Reshaping a nanobody against a DUF86 protein

The target is a DUF86-containing protein from a mine drainage metagenome, and the sequence used may be just one domain of it. The site is mostly helical, with nonpolar and aromatic side chains among charged ones. The binder is a nanobody of 113 residues.

Target sequence: MTTESERDARRIDDMLDVLRDLREHLRIGWEAFSRDRDTQKIVAYDLMILGEAAGKLSKRTQKANPSIPWDDIVEYRNDLIHEYQRIDLEGTWDFVTQKLPALERRLRRARVAPTRPD

Starting nanobody: DVQLVESGGGLVQPGGSLRLSCAASESDLSDYVMAWYRQGPGEQRELVAVILSDSSAFYADSVKGRFTISRDNAKNMVYLLMSNLRPEDTAVYYCNRNRSPPWGQGTQVTVSS

The two are predicted to dock like this:
């Protein structure tokens, strides 16, 4: 039987994998990203995975890591669902490039200490 | 480890229909983003359809209106209903969880007159 702590650790690992993939796809720069519909859809897909994993984390793990903007991550996934037909390219680029490095660092810290007393 | 098994492929005439199935062993798919990909001869694997945990679905432009992705969480299954098939839909089709390896063997779809 998988514990809540073990499920949360797996979800954090899934988020870290997605963040690595996003970083790799954004190396092409804004100009290339803005013209490559396949990359745009991959990035949107990755952000949806990120938001799904963040939303499934236990409240205990979210509260133990308050520097991570959990609600913003989940809300951005919801925005993408409503606008997938016409992705806001500039908003997506800004969200990922401005948030990713700090988020990745904070998630790695959360992964090393996944269980904390209440 | 999750093992995904694709099935339901075959040989069909243009305009025909097929339903692909994706089953998982030892893993609950219901909380995950699932997708179908395809790979034609000598081509890179391309995304075909995505389904979120709440069953919201998204499609590549080339298949929109012809393909339907769905999930049955009670049976732990994901499906791809393909209709109005064209020769360019010929490929090996793979299902996948969260864009994560490993990939299964896939199921072959061949559209030929």
């Amino acid at each position: 039987m998988t514990t809540e702590s073990e499920r949360d650790a797996r979800r954090i690992d899934d988020m870290l994998d997605v963040l690595r993939d996003l970083r790799e796809h954004l190396r092409i720069g804004w100009e290339a990203f803005s013209r490559d519909r396949d990359t745009q859809k991959i990035v949107a897909y990755d952000l949806m995975i990120l938001g799904e994993a963040a939303g499934k984390l236990s409240k205990r793990t979210q509260k133990a890591n308050p520097s991570i903007p959990w609600d913003d991550i989940v809300e951005y996934r919801n925005d993408l669902i409503h606008e997938y037909q016409r992705i806001d390219l500039e908003g997506t680029w800004d969200f990922v490039t401005q948030k990713l490095p700090a988020l990745e660092r904070r998630l790695r810290r959360a992964r090393v200490a996944p269980t904390r007393p209440d | 480890d999750v093992q995904l098994v694709e099935s339901g492929g075959g040989l069909v005439q243009p305009g025909g229909s097929l339903r692909l199935s994706c089953a998982a062993s030892e893993s609950d798919l219901s909380d995950y983003v699932m997708a179908w990909y395809r790979q034609g001869p000598g081509e890179q694997r391309e995304l075909v359809a995505v389904i979120l945990s709440d069953s919201s679905a998204f499609y590549a432009d080339s298949v929109k209106g012809r393909f339907t992705i769905s999930r049955d969480n009670a049976k732990n299954m994901v499906y791809l209903l393909m209709s109005n098939l064209r020769p360019e839909d010929t490929a090996v089709y793979y299902c996948n969880r969260n864009r994560s390896p490993p990939w299964g063997q896939g199921t072959q779809v061949t559209v030929s007159s």

Numbering runs sequentially along each chain, without an antibody scheme. Every structure here is computed, and every verdict on binding comes from a prediction about the interface, not a measurement. Each round mutates the best design so far, the incumbent, and is judged against it.

Round 1 tries Leu52Tyr and Phe58Trp in the binder's CDR2, and predicted binding worsens. Both original residues rest against the target's Met48 and Ile81, with Phe58 also reaching Tyr84. Larger rings may crowd this patch, but the variant has no reliable pose to confirm it.

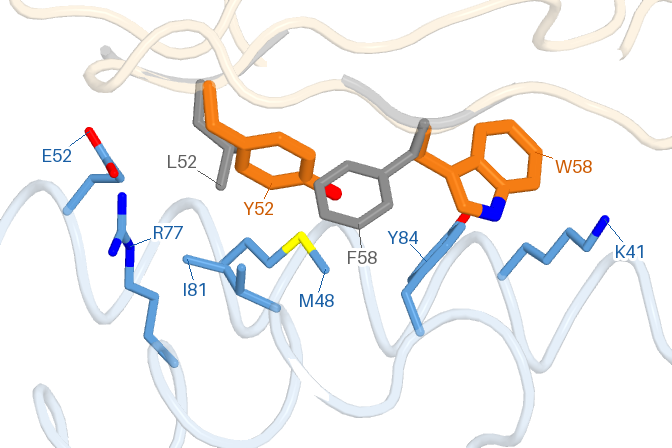
Leu52Tyr and Phe58Trp overlaid on the earlier pose near target Met48, Ile81 and Tyr84, with old side chains gray, new ones orange and target residues blue. Dashes in these pictures mark polar contacts in a single prediction; only those that persist from model to model count as bonds in the text.

Round 2's variant, Val50Tyr with Asp54Trp in CDR2, ranks far lower for predicted binding. Val50 lies against the target's Tyr45, and Asp54 forms a salt bridge with its Arg77. Tryptophan cannot supply that charge and tyrosine needs more room, though the new placement is uncertain.

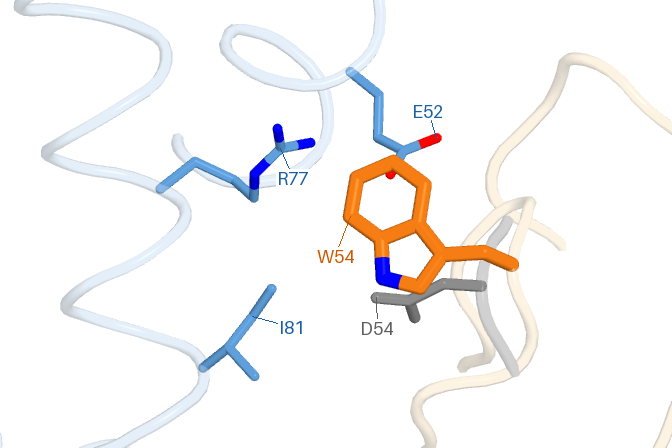
Asp54Trp near target Glu52, Arg77 and Ile81.

In round 3, Ser56Asp in CDR2 and Arg99Ser in CDR3 leave predicted affinity about the same, so neither is kept. Position 56 only grazes the target's Ile81 either way. Serine 99 gives up arginine's salt bridges to target Asp21 and Asp46 and its contact with Ile49, but stays against Tyr45 and hydrogen-bonds to Asp46. Those bridges appear dispensable.

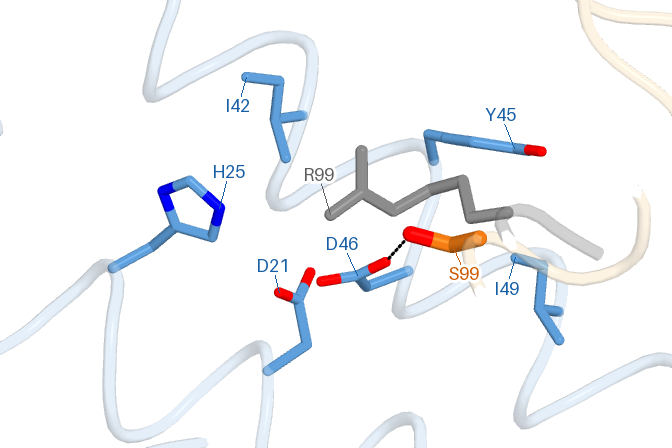
Arg99Ser near target Asp21, Tyr45, Asp46 and Ile49.

With round 4's CDR3 mutations, Asn98His and Pro101Ser, predicted recognition is poorer than the incumbent's. Asn98 only brushes the target's Asp14 and Ile49, Pro101 has no steady partner, and the variant cannot be placed confidently. The contacts do not explain the drop.

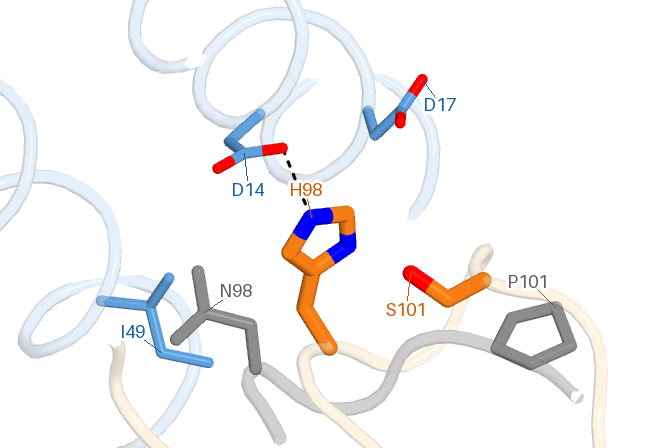
Asn98His and Pro101Ser with target Asp14, Asp17 and Ile49.

In round 5, the computed call for Met34Val in CDR1 with Asn98His is a large loss. Met34 hardly meets the target's Tyr45, and again no trustworthy pose emerges. These residues may matter more for shaping their loops than for touching the target.

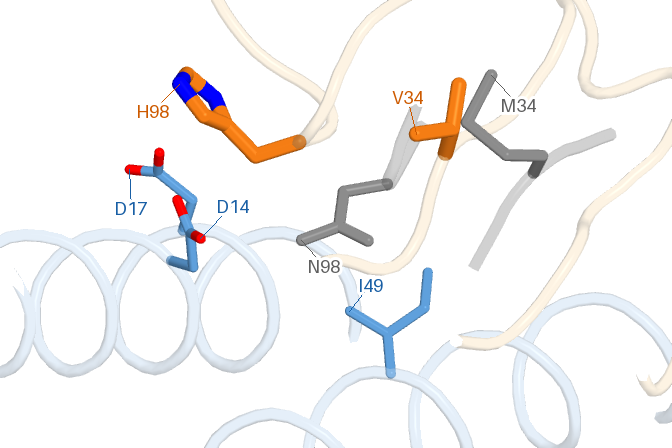
Asn98His and Met34Val with target Asp14, Asp17 and Ile49.

In round 6, Val50Lys and Phe58Val lower predicted binding sharply. Lysine brings a charge to where Val50 meets the target's Tyr45, while valine removes the ring lying on its Met48, Ile81 and Tyr84. Burying a charge is usually costly, but the pose is unresolved and either mutation could be responsible.

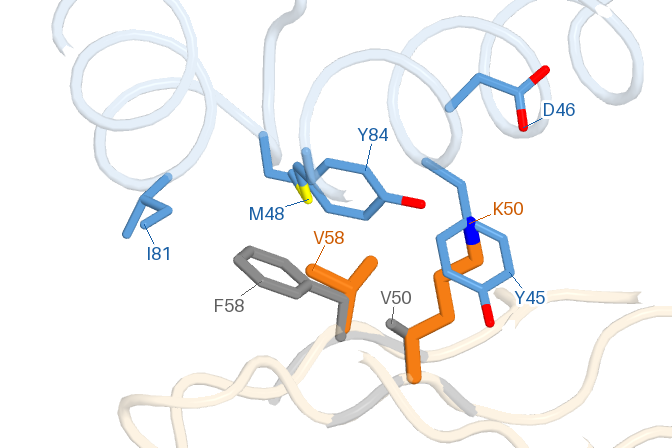
Phe58Val and Val50Lys overlaid on the earlier pose near target Tyr45, Met48, Ile81 and Tyr84.

Round 7 brings Asp54Glu and Ser55Gly to CDR2, and predicted binding roughly holds. The longer acid keeps the salt bridge to the target's Arg77, and position 55 has no lasting contact before or after. The starting design remains the incumbent.

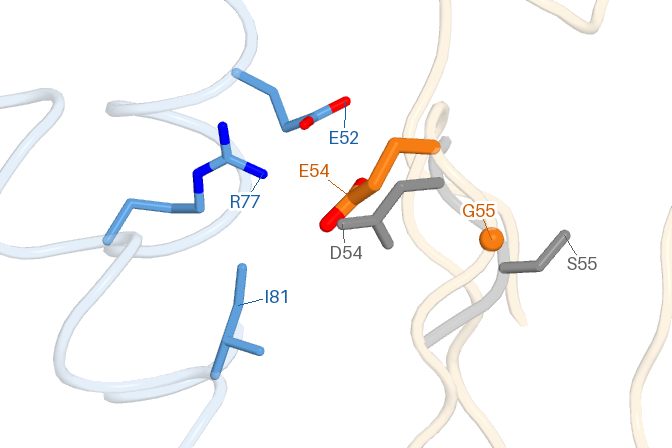
Asp54Glu and Ser55Gly near target Glu52, Arg77 and Ile81.

Round 8 pairs Leu52Ile with Phe58Val, and the variant ranks higher for predicted binding, becoming the incumbent. Isoleucine keeps the target's Ile81 and trades Met48 for its Glu52 and Arg77, while valine still meets Ile81 and Tyr84. The binder's Tyr59 gains a backbone hydrogen bond to target Gln85, and Asp54 loses its salt bridge. Compact branched residues may let CDR2 settle better, though the credit cannot be split. In hindsight, lysine is the likelier culprit in round 6.

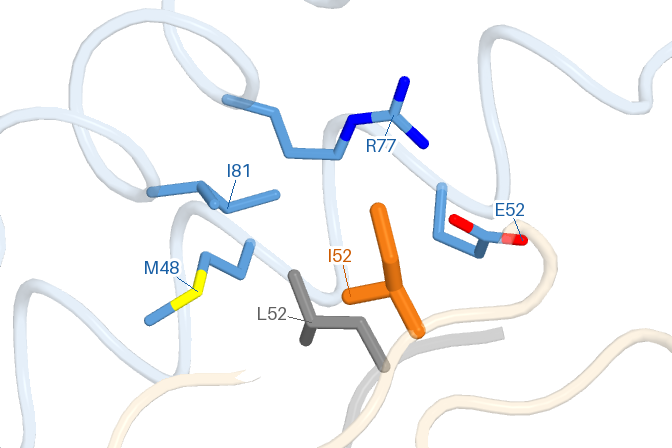
Leu52Ile near target Met48, Glu52, Arg77 and Ile81.

In round 9, Asp31Val in CDR1 and Asn98His greatly decrease predicted affinity. The incumbent's Asp31 forms salt bridges with the target's Arg10 and Arg11, which valine cannot do. The pose is unreliable, however, and histidine 98 has accompanied losses before.

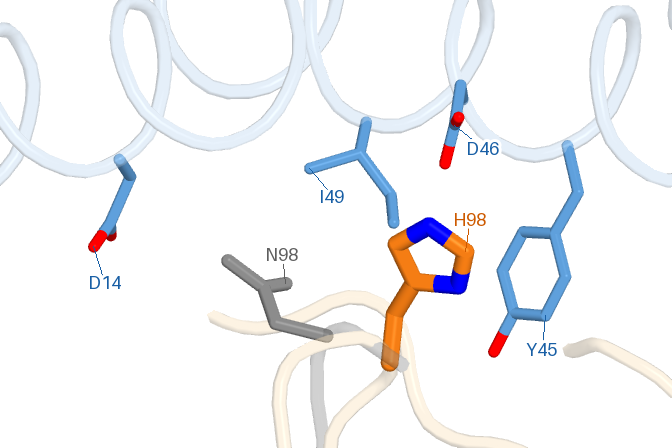
Asn98His overlaid on the earlier pose near target Asp14, Tyr45, Asp46 and Ile49.

With Asp31Leu and Val33Ile in CDR1, round 10's predicted recognition is far poorer. Leucine also removes the acid facing the target's arginines, and isoleucine adds bulk where Val33 nestles against its Tyr45, Ile49 and Glu52. No dependable pose shows which matters more.

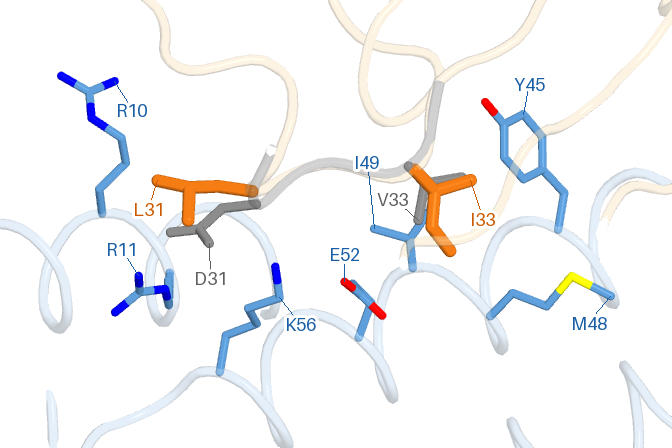
Val33Ile and Asp31Leu near target Arg10, Arg11, Tyr45, Ile49 and Glu52.

The computed call for round 11, Val58Tyr with Asn98Met, is a heavy loss. Tyrosine returns a ring to valine's spot beside the target's Ile81 and Tyr84, and methionine replaces a small polar amide near its Asp14. Either might fit badly, but the model finds no convincing placement.

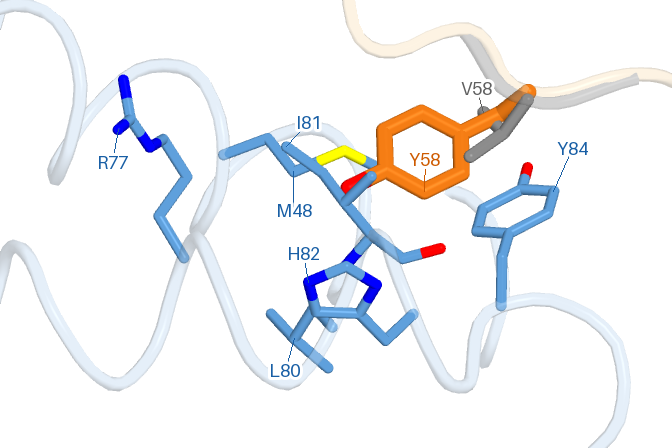
Val58Tyr overlaid on the earlier pose near target Met48, Ile81 and Tyr84.

In round 12, Ala35Asn in CDR1 and Tyr59Asn in CDR2 lower predicted binding steeply. Asn35 keeps alanine's contact with the target's Tyr45 and adds a hydrogen bond to it, and the binder's Asn98 now leans on target Ile49. Position 59, though, loses its backbone hydrogen bond to Gln85. Its tyrosine may have been holding that backbone in place.

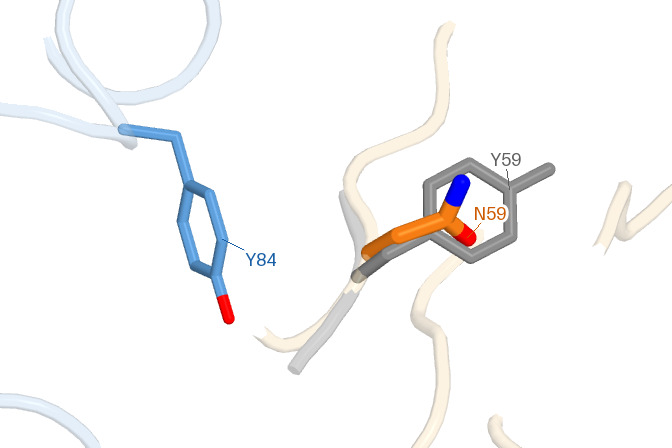
Tyr59Asn near target Tyr84.

Round 13 tests Asp31Tyr and Tyr59Leu, and predicted binding worsens markedly. Tyr31 lies against the target's Arg7 and Arg11, but the salt bridges are gone, and Leu59 only skims its Gln85. A ring seems a poor substitute for charge, although the lost backbone hydrogen bond could also account for the fall.

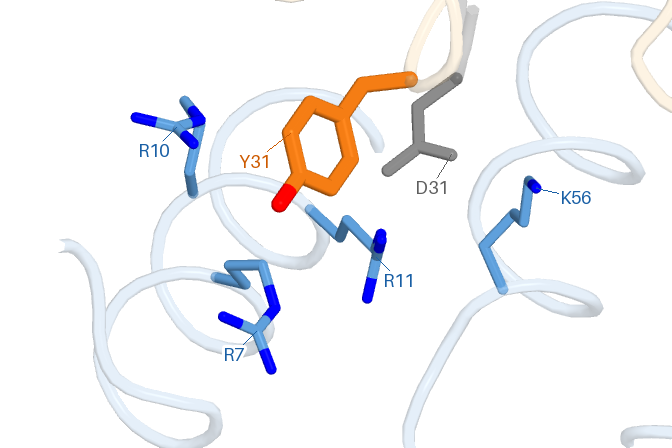
Asp31Tyr near target Arg7, Arg10, Arg11 and Lys56.

Round 14's Val50Phe and Val58Met variant ranks lower for predicted binding. Phe50 extends from the target's Tyr45 to Met48 and Tyr84. Met58 leaves Ile81 for Lys41 and Ala44, keeping Tyr84 and adding a backbone hydrogen bond to it. Elsewhere the binder gains contacts with Tyr45 and Ile49, but its Ile52 parts from Arg77 and its Ser56 from Ile81. The bulkier pair may push CDR2 away from that helix.

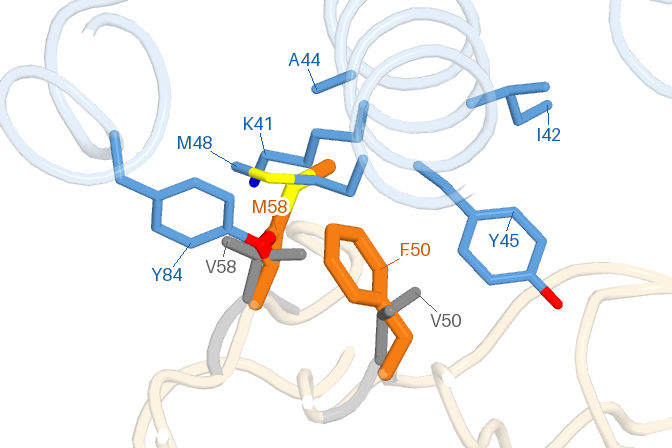
Val58Met and Val50Phe near target Lys41, Tyr45, Met48 and Tyr84, with the old binder overlaid on the new pose.

In round 15, Val33Ala and Asn98Ser strongly decrease predicted affinity. Alanine offers less surface to the target's Tyr45, Ile49 and Glu52, and serine shortens the side chain near its Asp14. The mutations may leave gaps, but the pose is too doubtful to tell.

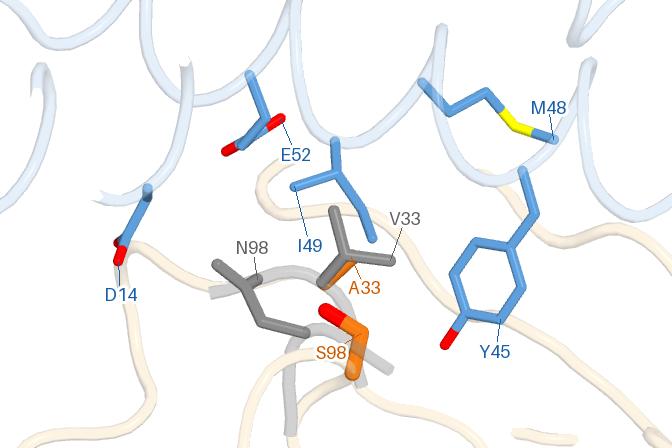
Val33Ala and Asn98Ser overlaid on the earlier pose near target Asp14, Tyr45, Ile49 and Glu52.

With Asp31Glu and Arg99Ser in round 16, predicted recognition is greatly improved, and both are kept. Glu31 preserves the salt bridges to the target's Arg10 and Arg11 with a longer reach. Ser99 gives up those to Asp21 and Asp46, but stays against Tyr45 and hydrogen-bonds to it through the backbone, as well as to Asp46. In the binder's framework, Tyr37 now meets target Tyr45, and Leu47 meets Lys41 and Ile42. The binder may be seating more closely. Arg99Ser was part of a neutral pair in round 3, but neither mutation is tested alone.

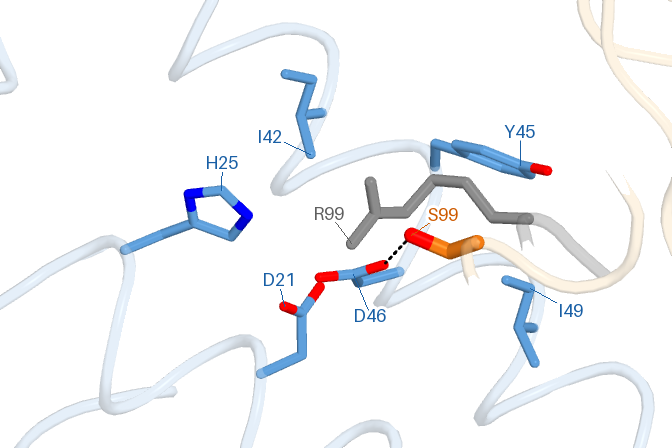
Arg99Ser near target Asp21, Ile42, Tyr45 and Asp46.

This design is the overall best. It carries Asp31Glu, Leu52Ile, Phe58Val and Arg99Ser, has a confidently modelled interface, and is predicted to bind far better than the start.

Final nanobody: DVQLVESGGGLVQPGGSLRLSCAASESDLSEYVMAWYRQGPGEQRELVAVIISDSSAVYADSVKGRFTISRDNAKNMVYLLMSNLRPEDTAVYYCNRNSSPPWGQGTQVTVSS

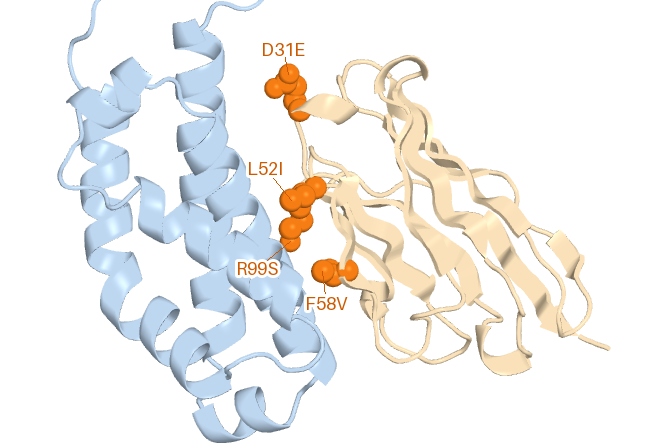
The final complex, with the target pale blue, the binder pale orange and side chains that differ from the start as orange spheres.

Against this target, the predictions favor a close fit around its Tyr45, provided by the binder's Val33, Ala35, Tyr37, Leu47 and Val50, with hydrogen bonds from Asn96 and Ser99. They favor an acid at binder position 31, facing Arg10 and Arg11, and compact branched side chains at 52 and 58 on the patch around Ile81. Tyr59 is worth keeping for its backbone link to the target's Gln85, as is Asn98, which finally hydrogen-bonds to Asp14 and rests on Ile49. A small polar residue serves at 99.

The predictions disfavor uncharged residues at 31, bulk or charge at 50, enlarging the incumbent's 52 or 58, and replacing 33, 59 or 98. Since the mutations all come in pairs, these preferences are inferences, firmest where a position behaves alike with different partners.